Side-chain changes in a minibinder for a Pseudomonas response regulatory domain-containing protein

Target sequence: MRSHVLVVEDDDILRWLMSEAVTHFGHRVTDCANADDALAALARLPNLALVITDVRMPGHMDGLGLAKAIWAEHPELPVIIVSGHSVFPPGFLPANARFIRKPCTLDILNSAIAELLPAH

Starting binder sequence: SNLTLAEQKDLIDTLERKVGGYAMLIDLANEMLAIAAADGNADPAHVQRFKDALVEQKRNHKRTKKLLKRKEKEYRAALAAQ

Modelled complex:
Amino acid sequence: MRSHVLVVEDDDILRWLMSEAVTHFGHRVTDCANADDALAALARLPNLALVITDVRMPGHMDGLGLAKAIWAEHPELPVIIVSGHSVFPPGFLPANARFIRKPCTLDILNSAIAELLPAH
Amino acid sequence: SNLTLAEQKDLIDTLERKVGGYAMLIDLANEMLAIAAADGNADPAHVQRFKDALVEQKRNHKRTKKLLKRKEKEYRAALAAQ
């Protein structure tokens, strides 16, 4: 089953590699470099099933801010938050969110995606 | 150093984020290269892009890890002196 995944990552090379990995897992990918472009994509792409975002991004909105903005309009939309260092308090993330520490393997990334996407 | 404790912590957080990003780049590129090797139908230009990314990012990863280790030592010493 092909789901449409939004990848939000400011580093050009990592964004490309993450998009390649998600495509390899069998999903359709749209990618964005920042939170503003991600929100614009959500507004125009009604069938997005999952968002993967870095915590720290350029601009005035980081990945946590993006996740909160997403859930204000789409409370059921799953979000994977990827971070090199950030520590979240227990219970900070809702049930439809996952935190992944960088670096992660393809298997870890794919497992998080599979956990959050609807079962067939 | 003239950095406050808060500024030192912010620098460490920034370096850790960069190290994590480089490490993820390297791991993903290696995994995608392994997949391409098994595929037999992989586009050589596509494979070369993964290889090129590895060379540059391995250098950046090594440099940034060394800097992070040094700054963490300095920060721990500054905390102990407080």

The site on this Pseudomonas protein has a helical part, including Ile13, Leu14, Trp16, Leu17, Glu20, His24 and Leu106, and loops carrying Asp11, Asp54, Arg56, His85 and Lys102 through Thr105. The 82-residue binder meets it mainly with its first helix, supported by the second. Nothing here is measured: all structures and effects on binding are computed. Each round alters the working design, the best binder so far.

Round 1. Q: What does R17N, in the binder's first helix, do? A: Predicted affinity rises, and the change is kept. Arg17 lies against the target's Arg56, positive beside positive. Asn17 keeps that contact and hydrogen-bonds to the target's Asp54 and Gly84 backbone, while binder Asp10 and Thr14 gain a salt bridge and a hydrogen bond, respectively, to Arg56. Relieved repulsion and new polar bonds probably both contribute.

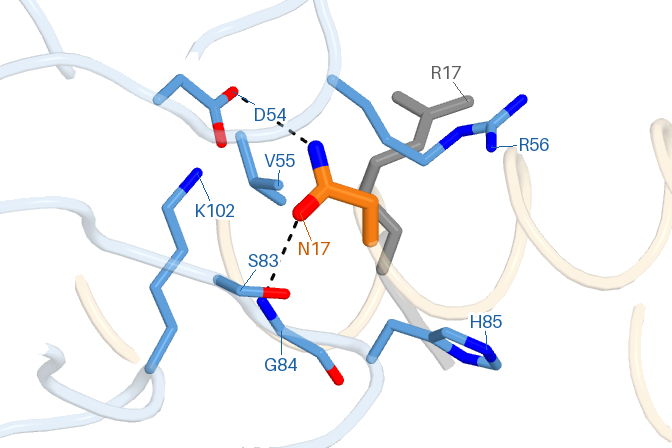
R17N, with the old side chain gray, the new one orange, and target residues including Asp54, Arg56 and Gly84 blue. Throughout, dashed lines are the polar contacts of just the one model drawn; a bond that most other predictions lack is treated as absent in the text.

Round 2. Q: How does L25Q fare, further along that helix? A: Predicted binding is improved, so Gln25 stays. Like leucine, it rests against the target's Ile13, Leu14 and Leu17, but its amide also hydrogen-bonds to target Asp11. Glutamine seems to suit a hydrophobic patch with a polar rim.

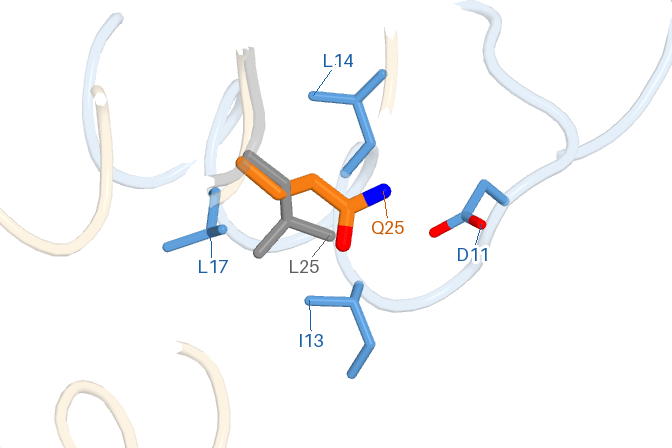
L25Q beside target Asp11, Ile13, Leu14 and Leu17.

Round 3. Q: What follows from T14E and M32Y together, both in the first helix? A: A large predicted loss, and neither is kept. Glu14 lacks threonine's hydrogen bond to target Arg56. Met32 lies against target Glu20, whereas Tyr32 finds no stable partner, and binder Leu28 loses target Met18. This round alone cannot divide the blame.

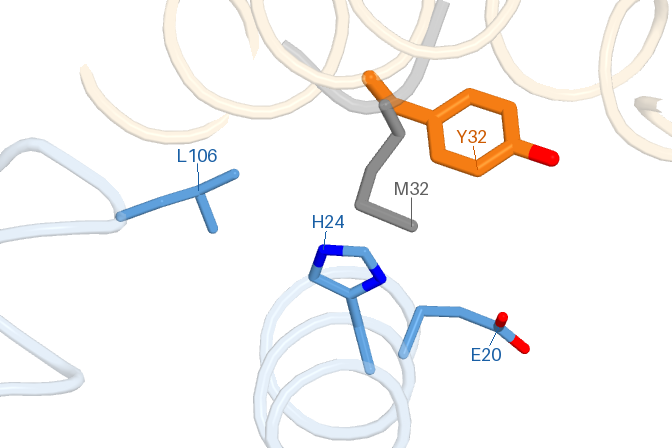
M32Y beside target Glu20, His24 and Leu106.

Round 4. Q: And R49F, in the second helix? A: Predicted affinity falls, so Arg49 remains. Both side chains lie against the target's Trp16, and nearby contacts shift in both directions, leaving no clear explanation. Perhaps arginine's positive charge suits the tryptophan ring better.

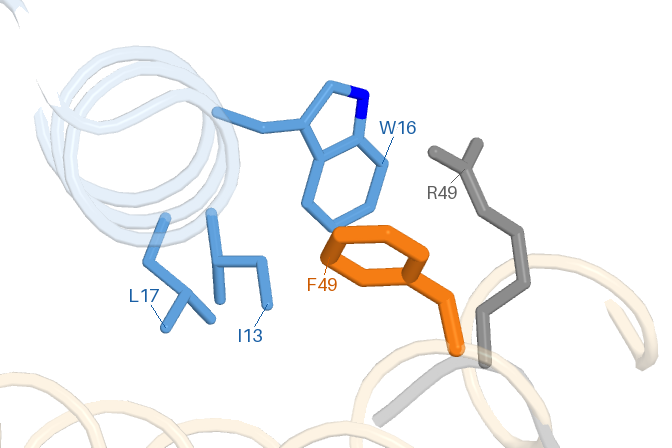
R49F with target Ile13, Trp16 and Leu17.

Round 5. Q: What about I35S with F50V, one change in each helix? A: The pair scores far below the working design and is dropped. Ile35 sits against target His24, which serine hardly reaches. Phe50 spans target Trp16, Leu17 and Glu20, while valine retains only Trp16. Lost packing is the likely cause, at either position or both.

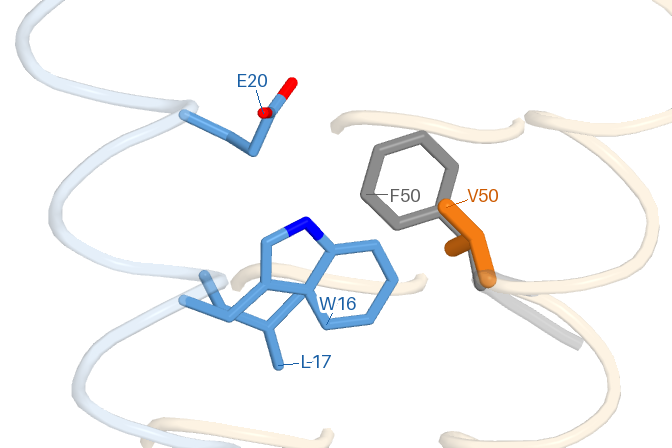
F50V with target Trp16, Leu17 and Glu20.

Round 6. Q: Where does D27V, in the first helix, lead? A: To a predicted gain, and Val27 joins the working design. Aspartate only grazes the target's Pro103, but valine settles against both Pro103 and Thr105. A small nonpolar group plausibly fits this loop better than a carboxylate, which is costly to shield from water.

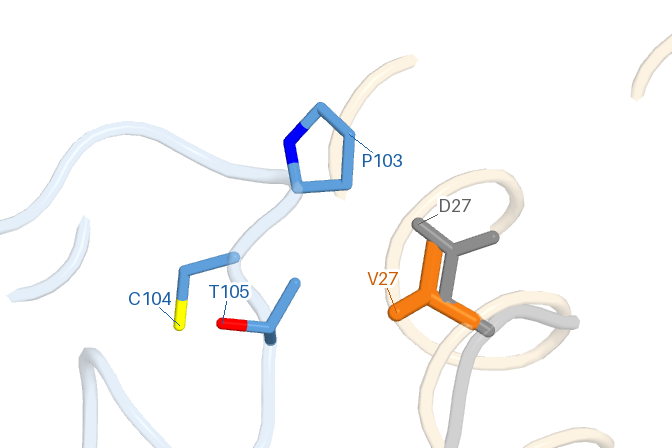
D27V beside target Pro103, Cys104 and Thr105.

Round 7. Q: What happens with M32Q? A: Predicted binding is essentially unchanged, and Met32 stays. Methionine's packing against target Glu20 and Leu106 gives way to glancing contacts with Glu20, Ala21 and His24. Binder Asp13 and Glu16 meanwhile engage target His85, which may compensate.

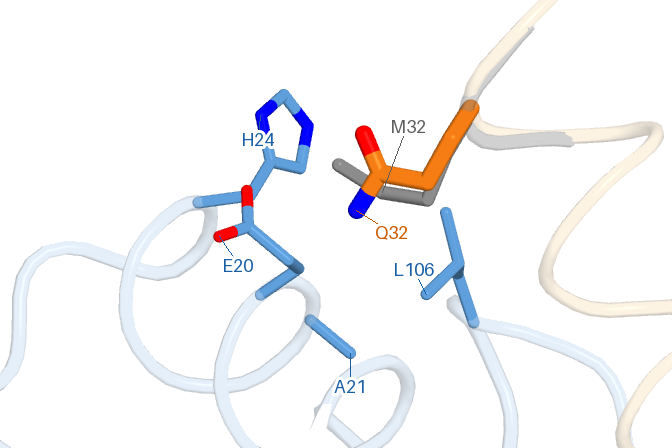
M32Q among target Glu20, Ala21, His24 and Leu106.

Round 8. Q: What is the effect of D10E, early in the first helix? A: It scores level with the working design and is not adopted. Either acid forms the salt bridge with target Arg56, so this pairing apparently tolerates an extra methylene.

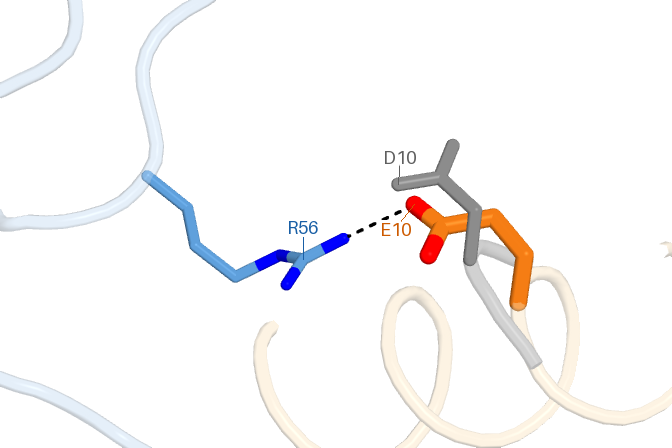
D10E with target Arg56.

Round 9. Q: How does F50I compare? A: Predicted affinity holds about steady, and Phe50 is retained. Isoleucine keeps target Trp16 but gives up Leu17 and Glu20, just as valine does. That hints that I35S matters in round 5, although valine is smaller than isoleucine and neither change there is tested alone.

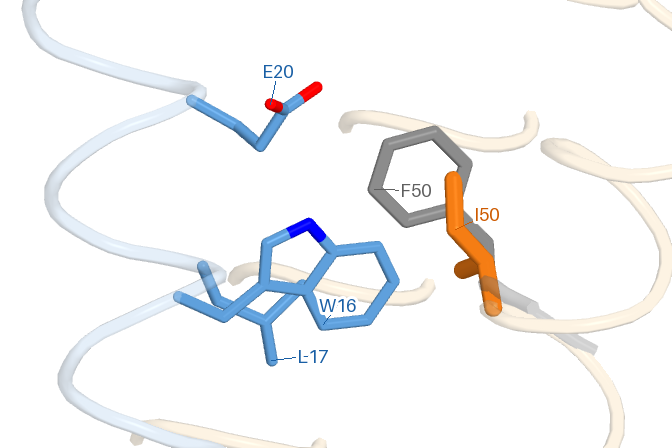
F50I with target Trp16, Leu17 and Glu20.

Round 10. Q: What does G21A do in the middle of the first helix? A: The calculation has no clear preference, so Gly21 remains. Both residues merely brush the target's Leu14 and Lys102, and the added methyl makes no firm contact.

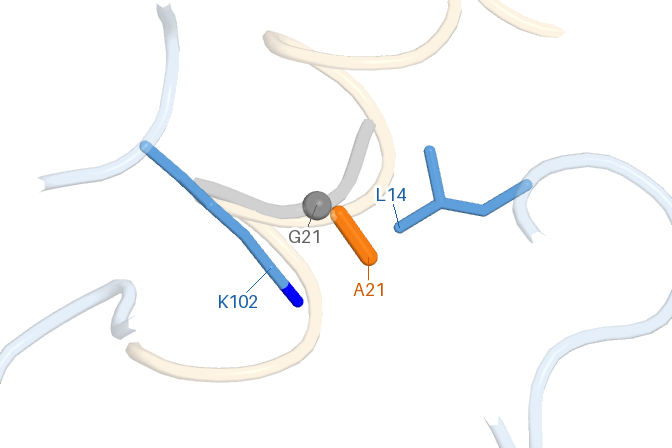
G21A near target Leu14 and Lys102.

Round 11. Q: What comes of T14D? A: Neither a predicted gain nor a loss, and Thr14 stays. An acid might be expected to pair with target Arg56, yet aspartate scarcely meets it, and threonine's hydrogen bond disappears. That bond appears dispensable.

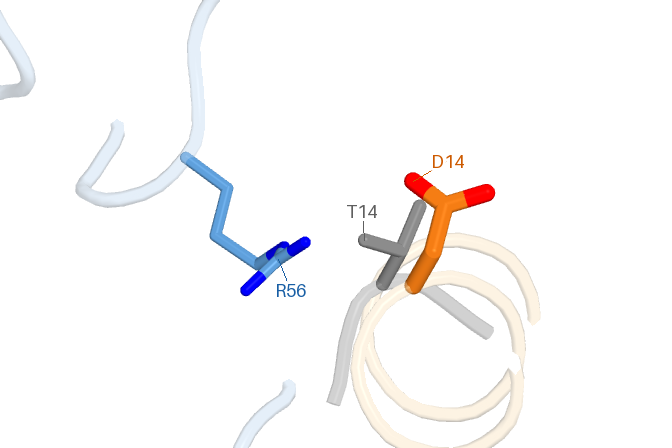
T14D with target Arg56.

Round 12. Q: And T14E by itself? A: Predicted binding is about the same, and the change is set aside. Glutamate likewise trades the hydrogen bond for a faint contact with target Arg56. This points to M32Y as the source of the large loss in round 3, though the working design has since acquired Val27.

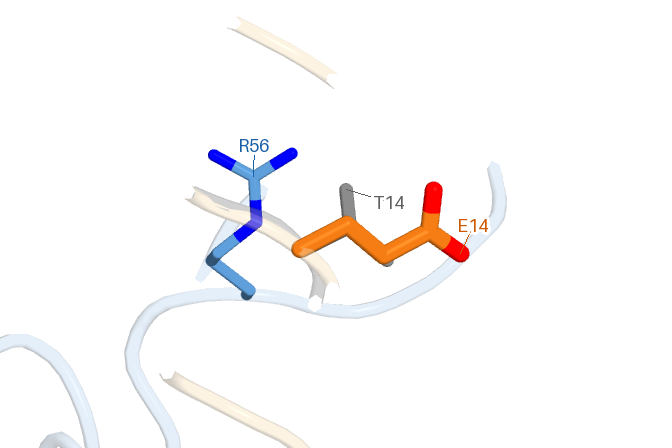
T14E with target Arg56.

Round 13. Q: How do M32F and, in the second helix, H46Y fare together? A: The pair is favored by the calculation, and both are carried forward. Phe32 keeps methionine's contacts with target Glu20 and Leu106 and adds Ala21 and His24. Tyr46 hydrogen-bonds to target Glu20, as histidine does, and also leans against it. Binder Asp13 and Glu16 gain hydrogen bonds to target His85. Neither change can claim the credit alone, but the contrast with Tyr32 suggests that this spot accepts a ring and dislikes its hydroxyl.

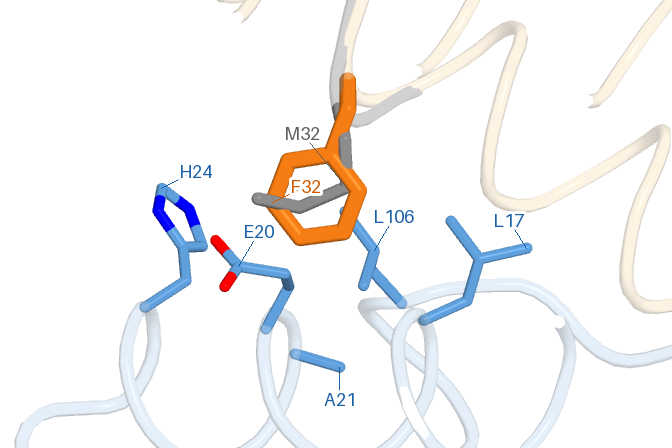
M32F among target Glu20, Ala21, His24 and Leu106.

Round 14. Q: What does F50L do now? A: Predicted affinity hardly moves, and Phe50 stays. Leucine holds target Trp16 but loses Leu17, while binder Tyr46 exchanges its hydrogen bond to target Glu20 for contact with Trp16. As with isoleucine, a sizeable aliphatic group seems sufficient.

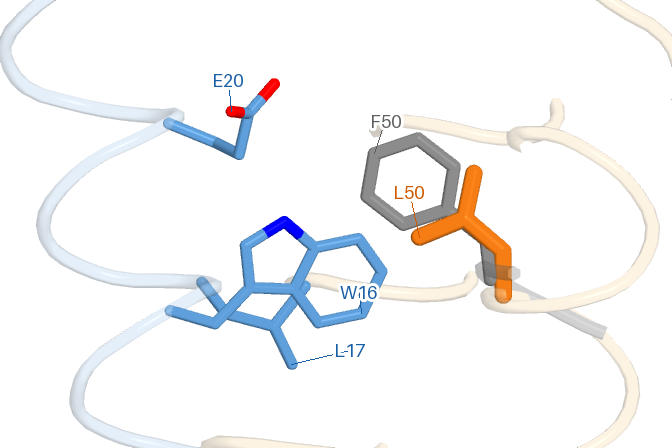
F50L with target Trp16, Leu17 and Glu20.

Round 15. Q: What about T14Y combined with Y46L? A: The variant scores about even with the working design and is not kept. Tyr14 lies against target Arg56 instead of hydrogen-bonding to it, Leu46 only skims target Trp16 and Glu20, and binder Asn17 gains a hydrogen bond to target Lys102. Tyr46 may therefore be inessential, unless opposing effects cancel.

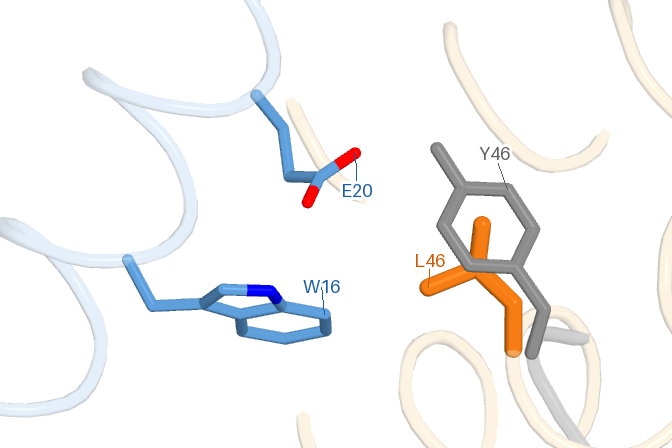
Y46L near target Trp16 and Glu20.

Round 16. Q: How does I12V, in the first helix, turn out? A: Predicted binding is effectively unchanged, so Ile12 remains. Neither side chain makes lasting contact with the target, which probably explains the indifference.

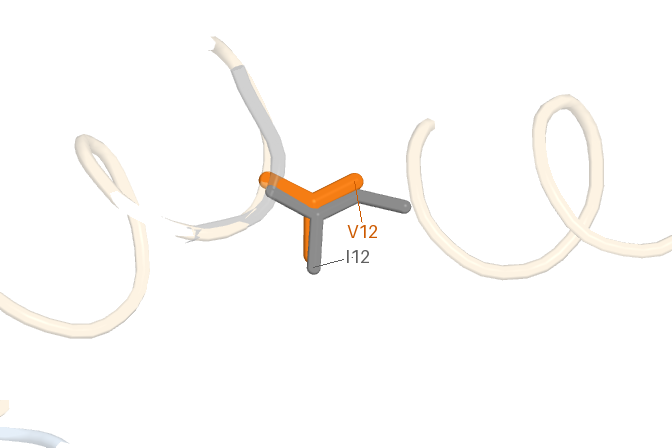
I12V, with no target residue near enough to draw.

Round 17. Q: What results from F32R? A: Predicted binding is reduced, and Phe32 stays. Arginine hydrogen-bonds to the backbone of target Glu20, forming no salt bridge, and keeps His24 while losing Ala21 and Leu106. Binder Asp13 also loses its backbone hydrogen bond to target His85. The new bond apparently cannot repay these losses.

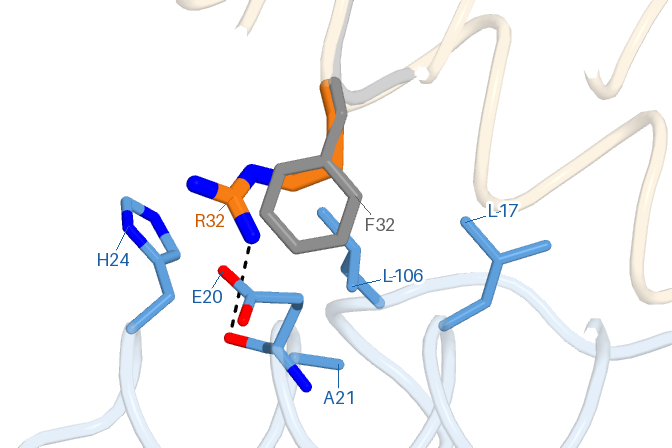
F32R among target Glu20, Ala21, His24 and Leu106.

The best design overall comes from round 13. It carries R17N, L25Q, D27V, M32F and H46Y, and scores far above the start, with a confidently predicted interface.

Final binder sequence: SNLTLAEQKDLIDTLENKVGGYAMQIVLANEFLAIAAADGNADPAYVQRFKDALVEQKRNHKRTKKLLKRKEKEYRAALAAQ

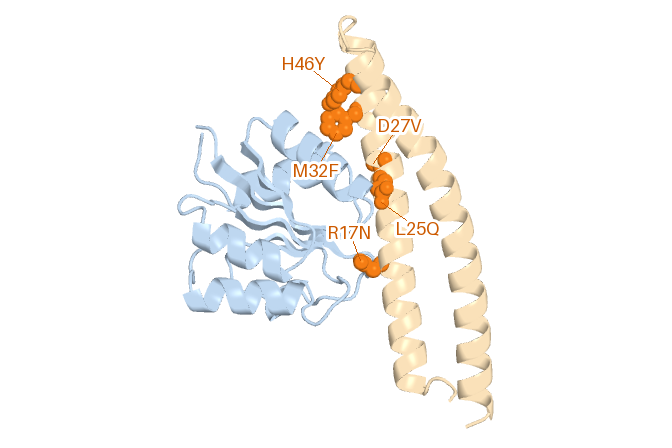
The final complex, with the target pale blue, the binder pale orange, and side chains that differ from the start as orange spheres.

What, then, does this target want? Along the binder's first helix, the predictions favor neutral amides facing target acids: Asn17 at Asp54, and Gln25 at Asp11. They favor a small hydrophobe at binder position 27, by target Thr105, and Phe32, introduced alongside Tyr46, against target Ala21, His24 and Leu106. Binder Met24, Leu28 and Glu31 sit centrally in the modelled interface, though no round tests them.

The predictions also support keeping binder Arg49 against target Trp16, a sizeable hydrophobe at position 50 and, less certainly, Ile35. Binder positions 10, 12, 14 and 21 tolerate the substitutions tried. The calculation disfavors arginine at 17 or 32, phenylalanine at 49, shrinking 35 and 50 together and, by inference, tyrosine at 32.